Client: The target is a DUF4258 domain-containing protein from Gammaproteobacteria, with this sequence: MKVRKTKKWLAENDHLIHATMQKVASHVQREEGEWVLNTITLEGQDIPFKYKRRRRYKSLNGARVDIVYYPDKEVIARMTFEYMKVVKIALS

The starting nanobody is: EVQLVESGGGLVQPGRSLTLSCAASGFSLRFSALGWYRQAPGKQRELVAAISVGRATYADSVKGRFTISRDNAKNSIYLQMNSLRPEDTALYYCAALNLITEDLYWGQGTQVTVSS

This is the structural model for those sequences.
């Protein structure tokens, strides 16, 4: 499958990270406006992985996935924190 | 019940050190961004130090003097404050942001007073 790259993304972060056969430790889906924010954690990693969908999908909890992502930052309460922005995720 | 409890505040002379502690209960700090904030009388609450996945950031006024750290096994956060100055006098709060849910939790605060 093709990964869509934007001009801004290419200018700021030219490297996507690919990981295969990653075990999902948790998957939380939370409605936020018109979107469902998906947050997953992977076994062996302390950083959350986030992506948006238009609706809820079947939970990936306990599944093995192939994932394409890049590091990004978010600001809440003036605190800047890192997360991994998911470009593509699929069952292995 | 989610709680953050600060301790370690007190009255100290300029140039001395203090260590603040913050114990979390009812949730794990493992997937949290953690911060120390302070508020002096008549001023807005300001971020002093924050730590996320291994990365620490500091307000310019405290760089080189303060160090934030975490101990996930003890579910605790710390602020080592060296070379204290009178302008560091404030009520110090710890905060935890759950990186999964984006819920933000605050402690009650611990008073630090730096005076001759």
């Amino acid at each position: 499958m093709k990964v869509r790259k934007t001009k801004k993304w290419l200018a700021e972060n030219d490297h996507l990270i690919h990981a295969t056969m990653q075990k999902v430790a948790s998957h939380v889906q939370r409605e936020e406006g018109e979107w469902v924010l998906n947050t997953i954690t992977l076994e062996g990693q302390d950083i959350p992985f986030k992506y948006k969908r238009r609706r809820r999908y079947k939970s990936l909890n306990g599944a093995r996935v192939d994932i394409v992502y890049y590091p990004d930052k978010e600001v809440i309460a003036r605190m800047t924190f890192e997360y991994m922005k998911v470009v593509k995720i699929a069952l292995s | 019940e989610v709680q953050l409890v600060e301790s370690g505040g007190g009255l100290v002379q300029p140039g001395r050190s203090l260590t603040l502690s913050c114990a979390a209960s009812g949730f794990s700090l493992r997937f949290s961004a953690l911060g120390w904030y302070r508020q002096a009388p008549g001023k807005q609450r300001e971020l002093v130090a924050a730590i996320s996945v291994g990365r620490a950031t500091y307000a310019d006024s405290v760089k080189g003097r303060f160090t934030i750290s975490r101990d996930n096994a003890k579910n605790s956060i710390y602020l080592q404050m060296n070379s204290l100055r009178p302008e560091d006098t404030a009520l110090y709060y710890c905060a935890a942001l759950n990186l999964i849910t984006e819920d933000l939790y605050w402690g009650q605060g611990t008073q630090v007073t730096v005076s001759s």

Consultant: All structures here are computed, and every effect on binding is an estimate drawn from them that no experiment has checked.

Client: With each chain numbered sequentially, what does p.Glu102Asp in the binder's CDR3 do in the first round?

Consultant: Predicted binding is about the same, so the starting design remains the reference, the best so far. Both acids form salt bridges with target Arg30 and Lys50. The shorter aspartate avoids the like charges of target Glu32 and Glu74 and rests against Arg30, but gives up contact with target Ile76. These changes may offset one another.

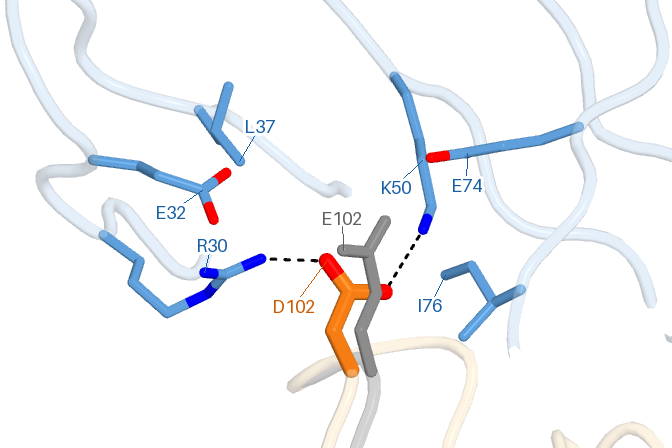
The p.Glu102Asp site, with the old side chain in gray, the new one in orange, and target residues including Arg30, Lys50 and Glu74 in blue. Each close-up shows one of several predicted models, with close polar atoms joined by dashes; only those that persist from model to model count as bonds in the text.

Client: What about p.Thr101Val, next door in CDR3?

Consultant: It is expected to be a stronger binder and becomes the reference. Threonine only grazes target Arg30, whereas valine makes a backbone hydrogen bond to it. Binder Phe31 also gains contact with target Ile47, while binder Ile100 loses target Thr41. Valine has a methyl in place of threonine's hydroxyl and cannot hydrogen bond through its side chain, so any benefit may be indirect, through how the loop sits.

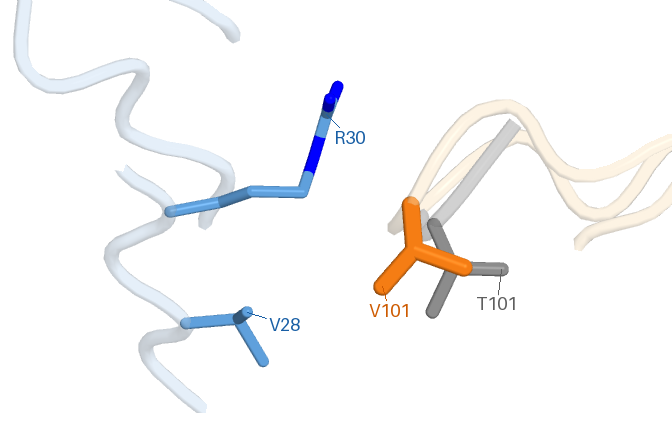
The p.Thr101Val mutation beside target Val28 and Arg30.

Client: How does p.Ser52Gln in CDR2 fare?

Consultant: By the model, this design is more likely to bind, and Gln52 joins Val101 in the reference. Serine lies against target Phe81. The longer glutamine keeps that contact and reaches target Glu82, touching it and hydrogen bonding to its backbone, which plausibly accounts for the gain. Elsewhere, binder Tyr37 picks up target Met79, and binder Val53 loses target Ile47.

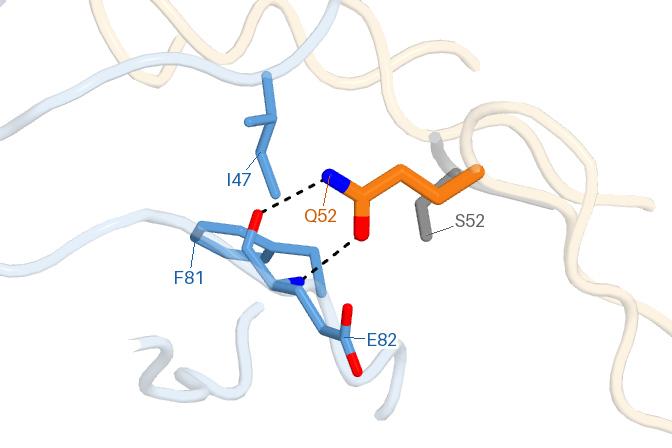
The p.Ser52Gln mutation with target Ile47, Phe81 and Glu82.

Client: And p.Phe31Ser in CDR1?

Consultant: A far weaker binder is expected, so Phe31 stays. Its ring lies across target Thr41, Asp46 and Ile47, while the small, polar serine only brushes Asp46. The binder's own Arg30 gains packing against that aspartate, but the backbone bond from binder Val101 to target Arg30 disappears. This patch seems to need a broad side chain to cover it.

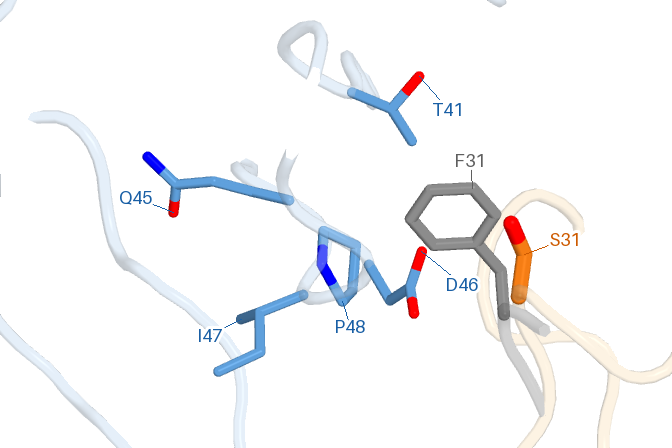
Target Thr41, Asp46 and Ile47 around p.Phe31Ser.

Client: What comes of the round with p.Gly54Thr in CDR2?

Consultant: The design is about as likely to bind as the reference, by the model, and the mutation is not kept. Neither residue has a lasting contact with the target, which may be why the added side chain matters little. Binder Val53 gains contact with target Asp46, while binder Tyr37 and Glu102 lose their packing against target Met79 and Ile76, respectively.

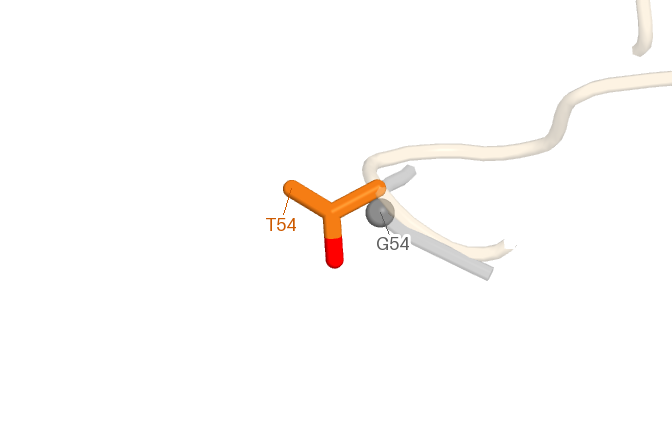
The p.Gly54Thr site, with no target residue near enough to draw.

Client: Back in CDR3, what happens with p.Ile100Leu?

Consultant: The model makes it less likely to bind, and the reference keeps Ile100. Isoleucine nestles against target Val28 and Thr39, with backbone hydrogen bonds to target Arg30 and Thr39. Leucine retains only the bond to Arg30. Binder Leu99 also loses its backbone bond to target Lys50, and binder Phe31 parts from target Ile47. The two isomers are equally large, so shape probably matters: isoleucine branches nearer the backbone and may fit these target strands better.

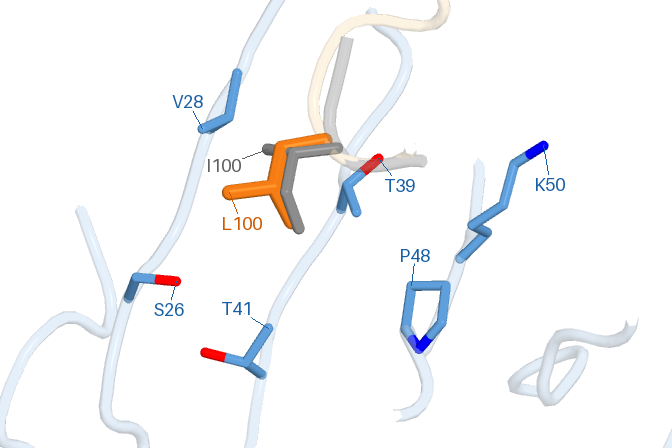
The p.Ile100Leu mutation among target Val28, Thr39, Thr41 and Lys50.

Client: How about p.Glu102Gln?

Consultant: That is expected to be a weaker binder and is set aside. Glutamate forms salt bridges with target Arg30 and Lys50 and leans on target Ile76. Glutamine is similar in size but neutral, and makes only glancing contacts there. Losing the charge pairs apparently costs more than is saved by removing repulsion from target Glu74.

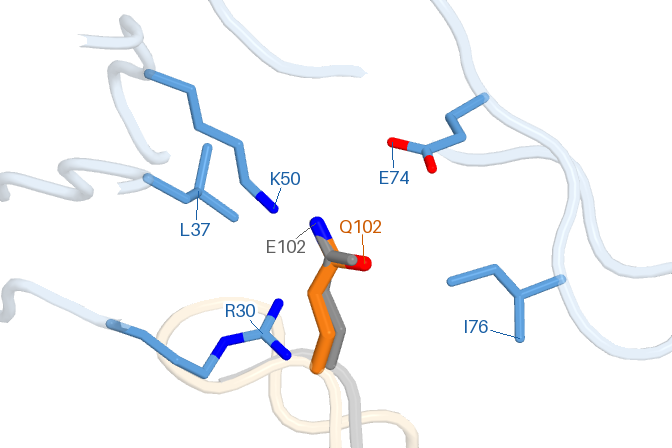
The p.Glu102Gln mutation with target Arg30, Lys50, Glu74 and Ile76.

Client: What does p.Glu102Asp do now that the reference carries Val101 and Gln52?

Consultant: This time a stronger binder is predicted, and Asp102 enters the reference. Aspartate keeps both salt bridges, to target Arg30 and Lys50, and no longer sits close to target Glu74, though it loses target Ile76. Binder Ala33 gains target Met79, binder Tyr37 shifts its packing from Met79 to target Ala77, and binder Ile100 stops packing against target Thr39.

Keeping the attraction with less repulsion may help, but the same mutation offers that in the first round without a gain. Its value seems to depend on the rest of the binder, and these rounds cannot say whether Val101, Gln52 or both make the difference.

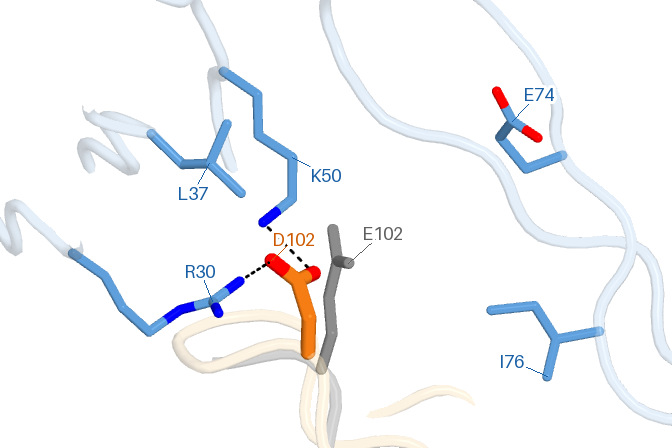
Target Arg30, Lys50, Glu74 and Ile76 around p.Glu102Asp.

Client: What is the effect of p.Leu104Ala, further along CDR3?

Consultant: Binding is less likely, by the model, so Leu104 is retained. Leucine only skims target Ile76 and Ala77, and alanine has no consistent contact. Binder Ala33 loses target Met79, and binder Tyr37 moves its packing from Ala77 back to Met79. The direct contacts hardly explain the drop; leucine may help support neighboring binder residues.

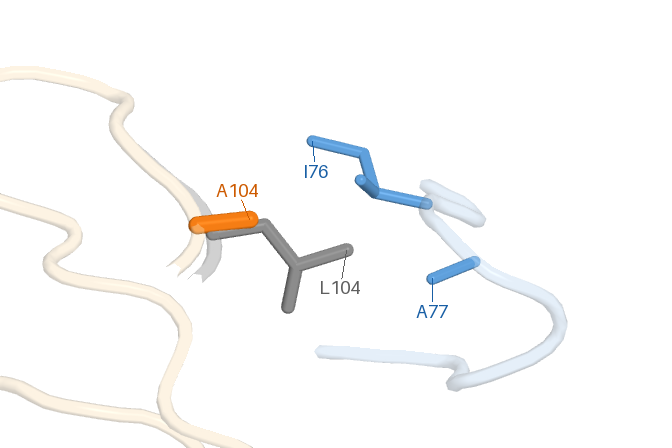
The p.Leu104Ala mutation near target Ile76 and Ala77.

Client: And p.Phe31Tyr in CDR1?

Consultant: Expected binding is essentially unchanged, and the reference keeps phenylalanine. Tyrosine still covers target Thr41 and Asp46, though it misses Ile47. Set beside the serine result, this suggests that the ring is what counts and an added hydroxyl is tolerated.

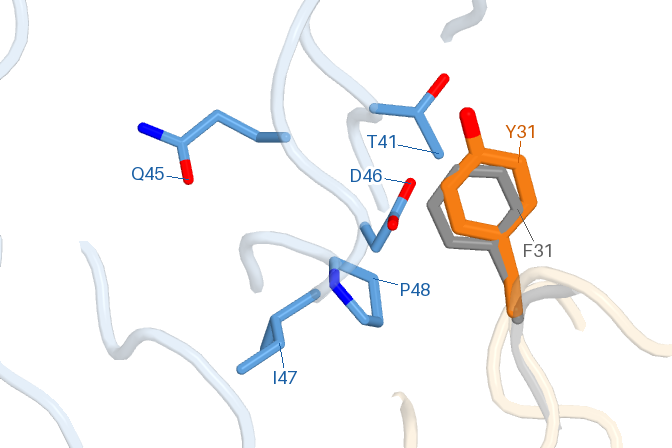
The p.Phe31Tyr mutation with target Thr41, Asp46 and Ile47.

Client: Where does p.Ile100His in CDR3 lead?

Consultant: To a design that is far less likely to bind, by the model, so isoleucine stays. Histidine preserves both the contact with target Val28 and the backbone bond to target Thr39, so its own contacts don't explain the fall. The losses lie elsewhere: binder Phe31 and Tyr37 no longer press against target Ile47 and Ala77, respectively, and binder Val101 loses its bond to target Arg30. A polar ring here may disturb how the whole binder sits.

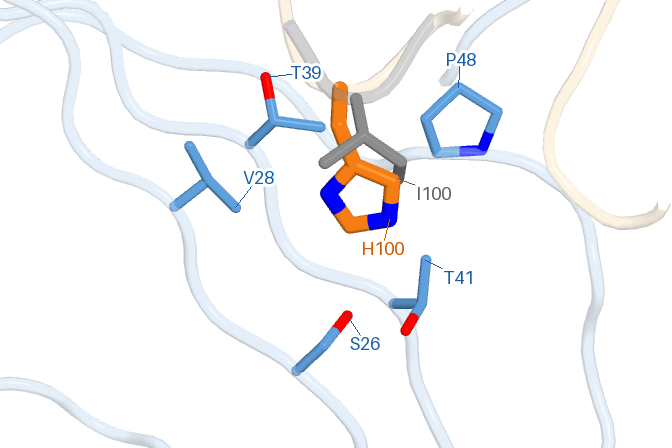
Target Val28, Thr39 and Thr41 around p.Ile100His.

Client: What about p.Val101Thr, which restores the starting residue?

Consultant: The reversal is expected to give a weaker binder, and valine is kept. Both residues now make the backbone bond to target Arg30, so that bond alone cannot be valine's advantage. The threonine design even adds a backbone bond from binder Arg45 to target Arg78, and packing between binder Ile100 and target Thr39. The predictions prefer valine in both directions, for a reason the contacts don't reveal.

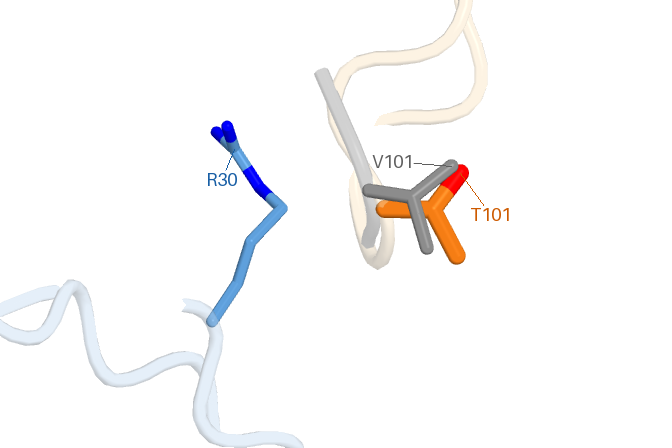
The p.Val101Thr mutation beside target Arg30.

Client: How does the round with p.Gln52Phe in CDR2 turn out?

Consultant: The model rates it less likely to bind, leaving Gln52 in place. Phenylalanine keeps contact with target Phe81 and Glu82 and adds target Ile47, but its ring cannot make glutamine's hydrogen bond to the Glu82 backbone. Binder Ala33 gains target Phe81 and binder Leu47 gains target Arg78, while binder Tyr37 loses packing against target Ala77. Serine lacks the Glu82 bond too, which suggests it is worth more than extra nonpolar contact.

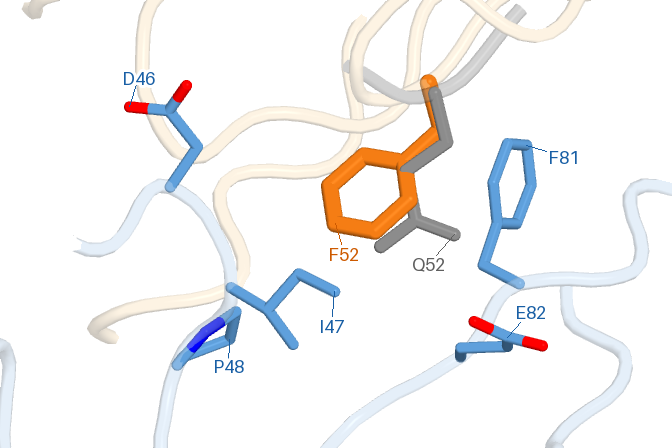
The p.Gln52Phe mutation among target Ile47, Phe81 and Glu82.

Client: And p.Asp102Tyr in CDR3?

Consultant: It is predicted to be a weaker binder, so the reference holds on to aspartate. Tyrosine spreads over target Lys50, Glu74, Ile76 and Phe81 and hydrogen bonds to Glu74. Binder Ala33 and Ile100 also gain packing against target Phe81 and Thr39, respectively. Yet the salt bridges to target Arg30 and Lys50 are gone, as with glutamine, pointing again to a need for negative charge.

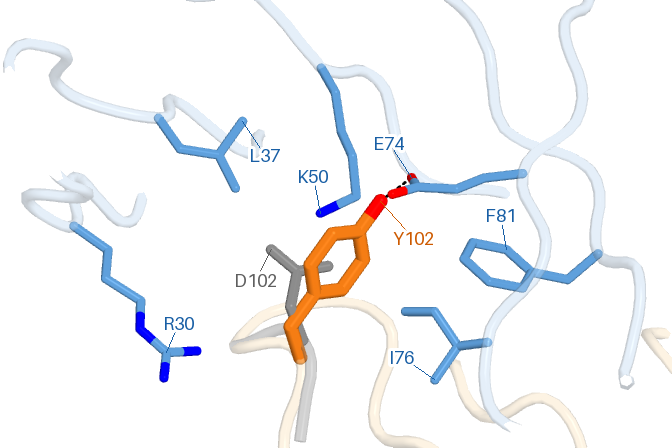
The p.Asp102Tyr mutation with target Arg30, Lys50, Glu74, Ile76 and Phe81.

Client: What does p.Val53Ser in CDR2 change?

Consultant: Predicted binding stays about level, and the mutation is not carried forward. Valine rests against target Asp46, while serine scarcely reaches it. That contact appears to contribute little.

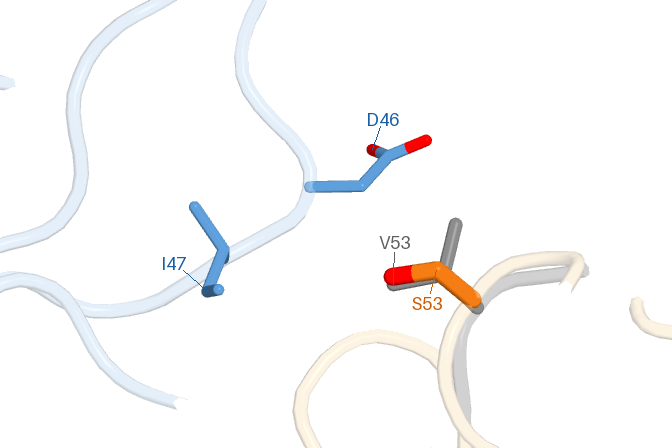
The p.Val53Ser mutation near target Asp46 and Ile47.

Client: And p.Val53Ile at the same position?

Consultant: It is expected to bind about as well as the reference, which keeps valine. The larger isoleucine holds the contact with target Asp46 and adds target Ile47. With neither less nor more packing making a clear difference, this position looks permissive.

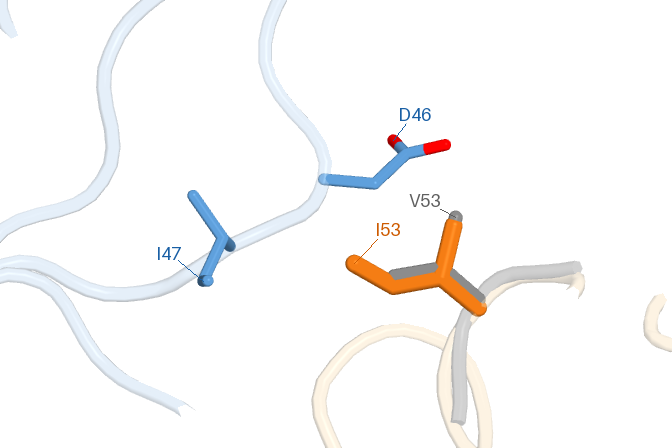
Target Asp46 and Ile47 beside p.Val53Ile.

Client: Which design comes out best overall?

Consultant: The one carrying p.Ser52Gln/p.Thr101Val/p.Glu102Asp. It is expected to be a far stronger binder than the starting nanobody, and its interface is predicted with confidence.

Its sequence is: EVQLVESGGGLVQPGRSLTLSCAASGFSLRFSALGWYRQAPGKQRELVAAIQVGRATYADSVKGRFTISRDNAKNSIYLQMNSLRPEDTALYYCAALNLIVDDLYWGQGTQVTVSS

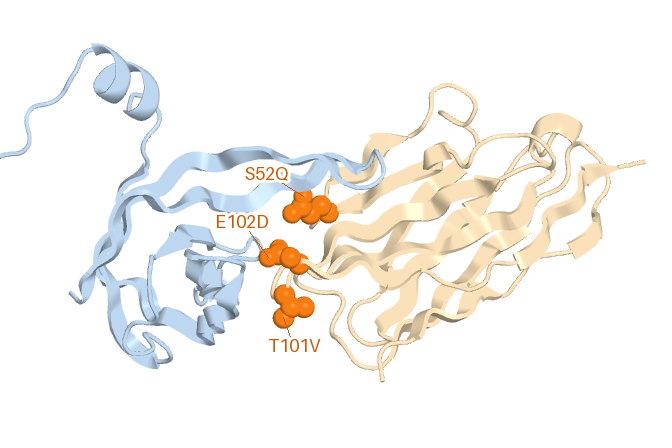
The whole final complex, with the target in pale blue, the binder in pale orange, and the side chains changed by p.Ser52Gln/p.Thr101Val/p.Glu102Asp as orange spheres.

Client: So what does this target want from a binder?

Consultant: In CDR3, the predictions favor an acid at 102 to pair with target Arg30 and Lys50, preferably aspartate once Val101 and Gln52 are present. They also favor isoleucine at 100 against target Val28, valine at 101 and leucine at 104. In the other loops, they prefer an aromatic ring at 31 over target Thr41 and Asp46, and glutamine at 52 to reach the backbone of target Glu82. Binder positions 53 and 54 tolerate the substitutions tried.

Other modelled contacts are untested by mutation. Binder Leu97 and Leu99 meet target Phe81, binder Ala33, Leu47 and Ala50 surround target Met79, and framework Tyr37 bonds to the backbone of target Ala77. Binder Arg30 and Arg55 form salt bridges with target Asp46 and Glu82, respectively.

The predictions weigh most heavily against serine at binder position 31 and histidine at 100. They also disfavor a neutral residue at 102, leucine at 100, threonine at 101, phenylalanine at 52 and alanine at 104. Extra packing does not make up for a lost salt bridge or hydrogen bond at 102 or 52, so the modelled preference is for matching charge and shape ahead of adding bulk.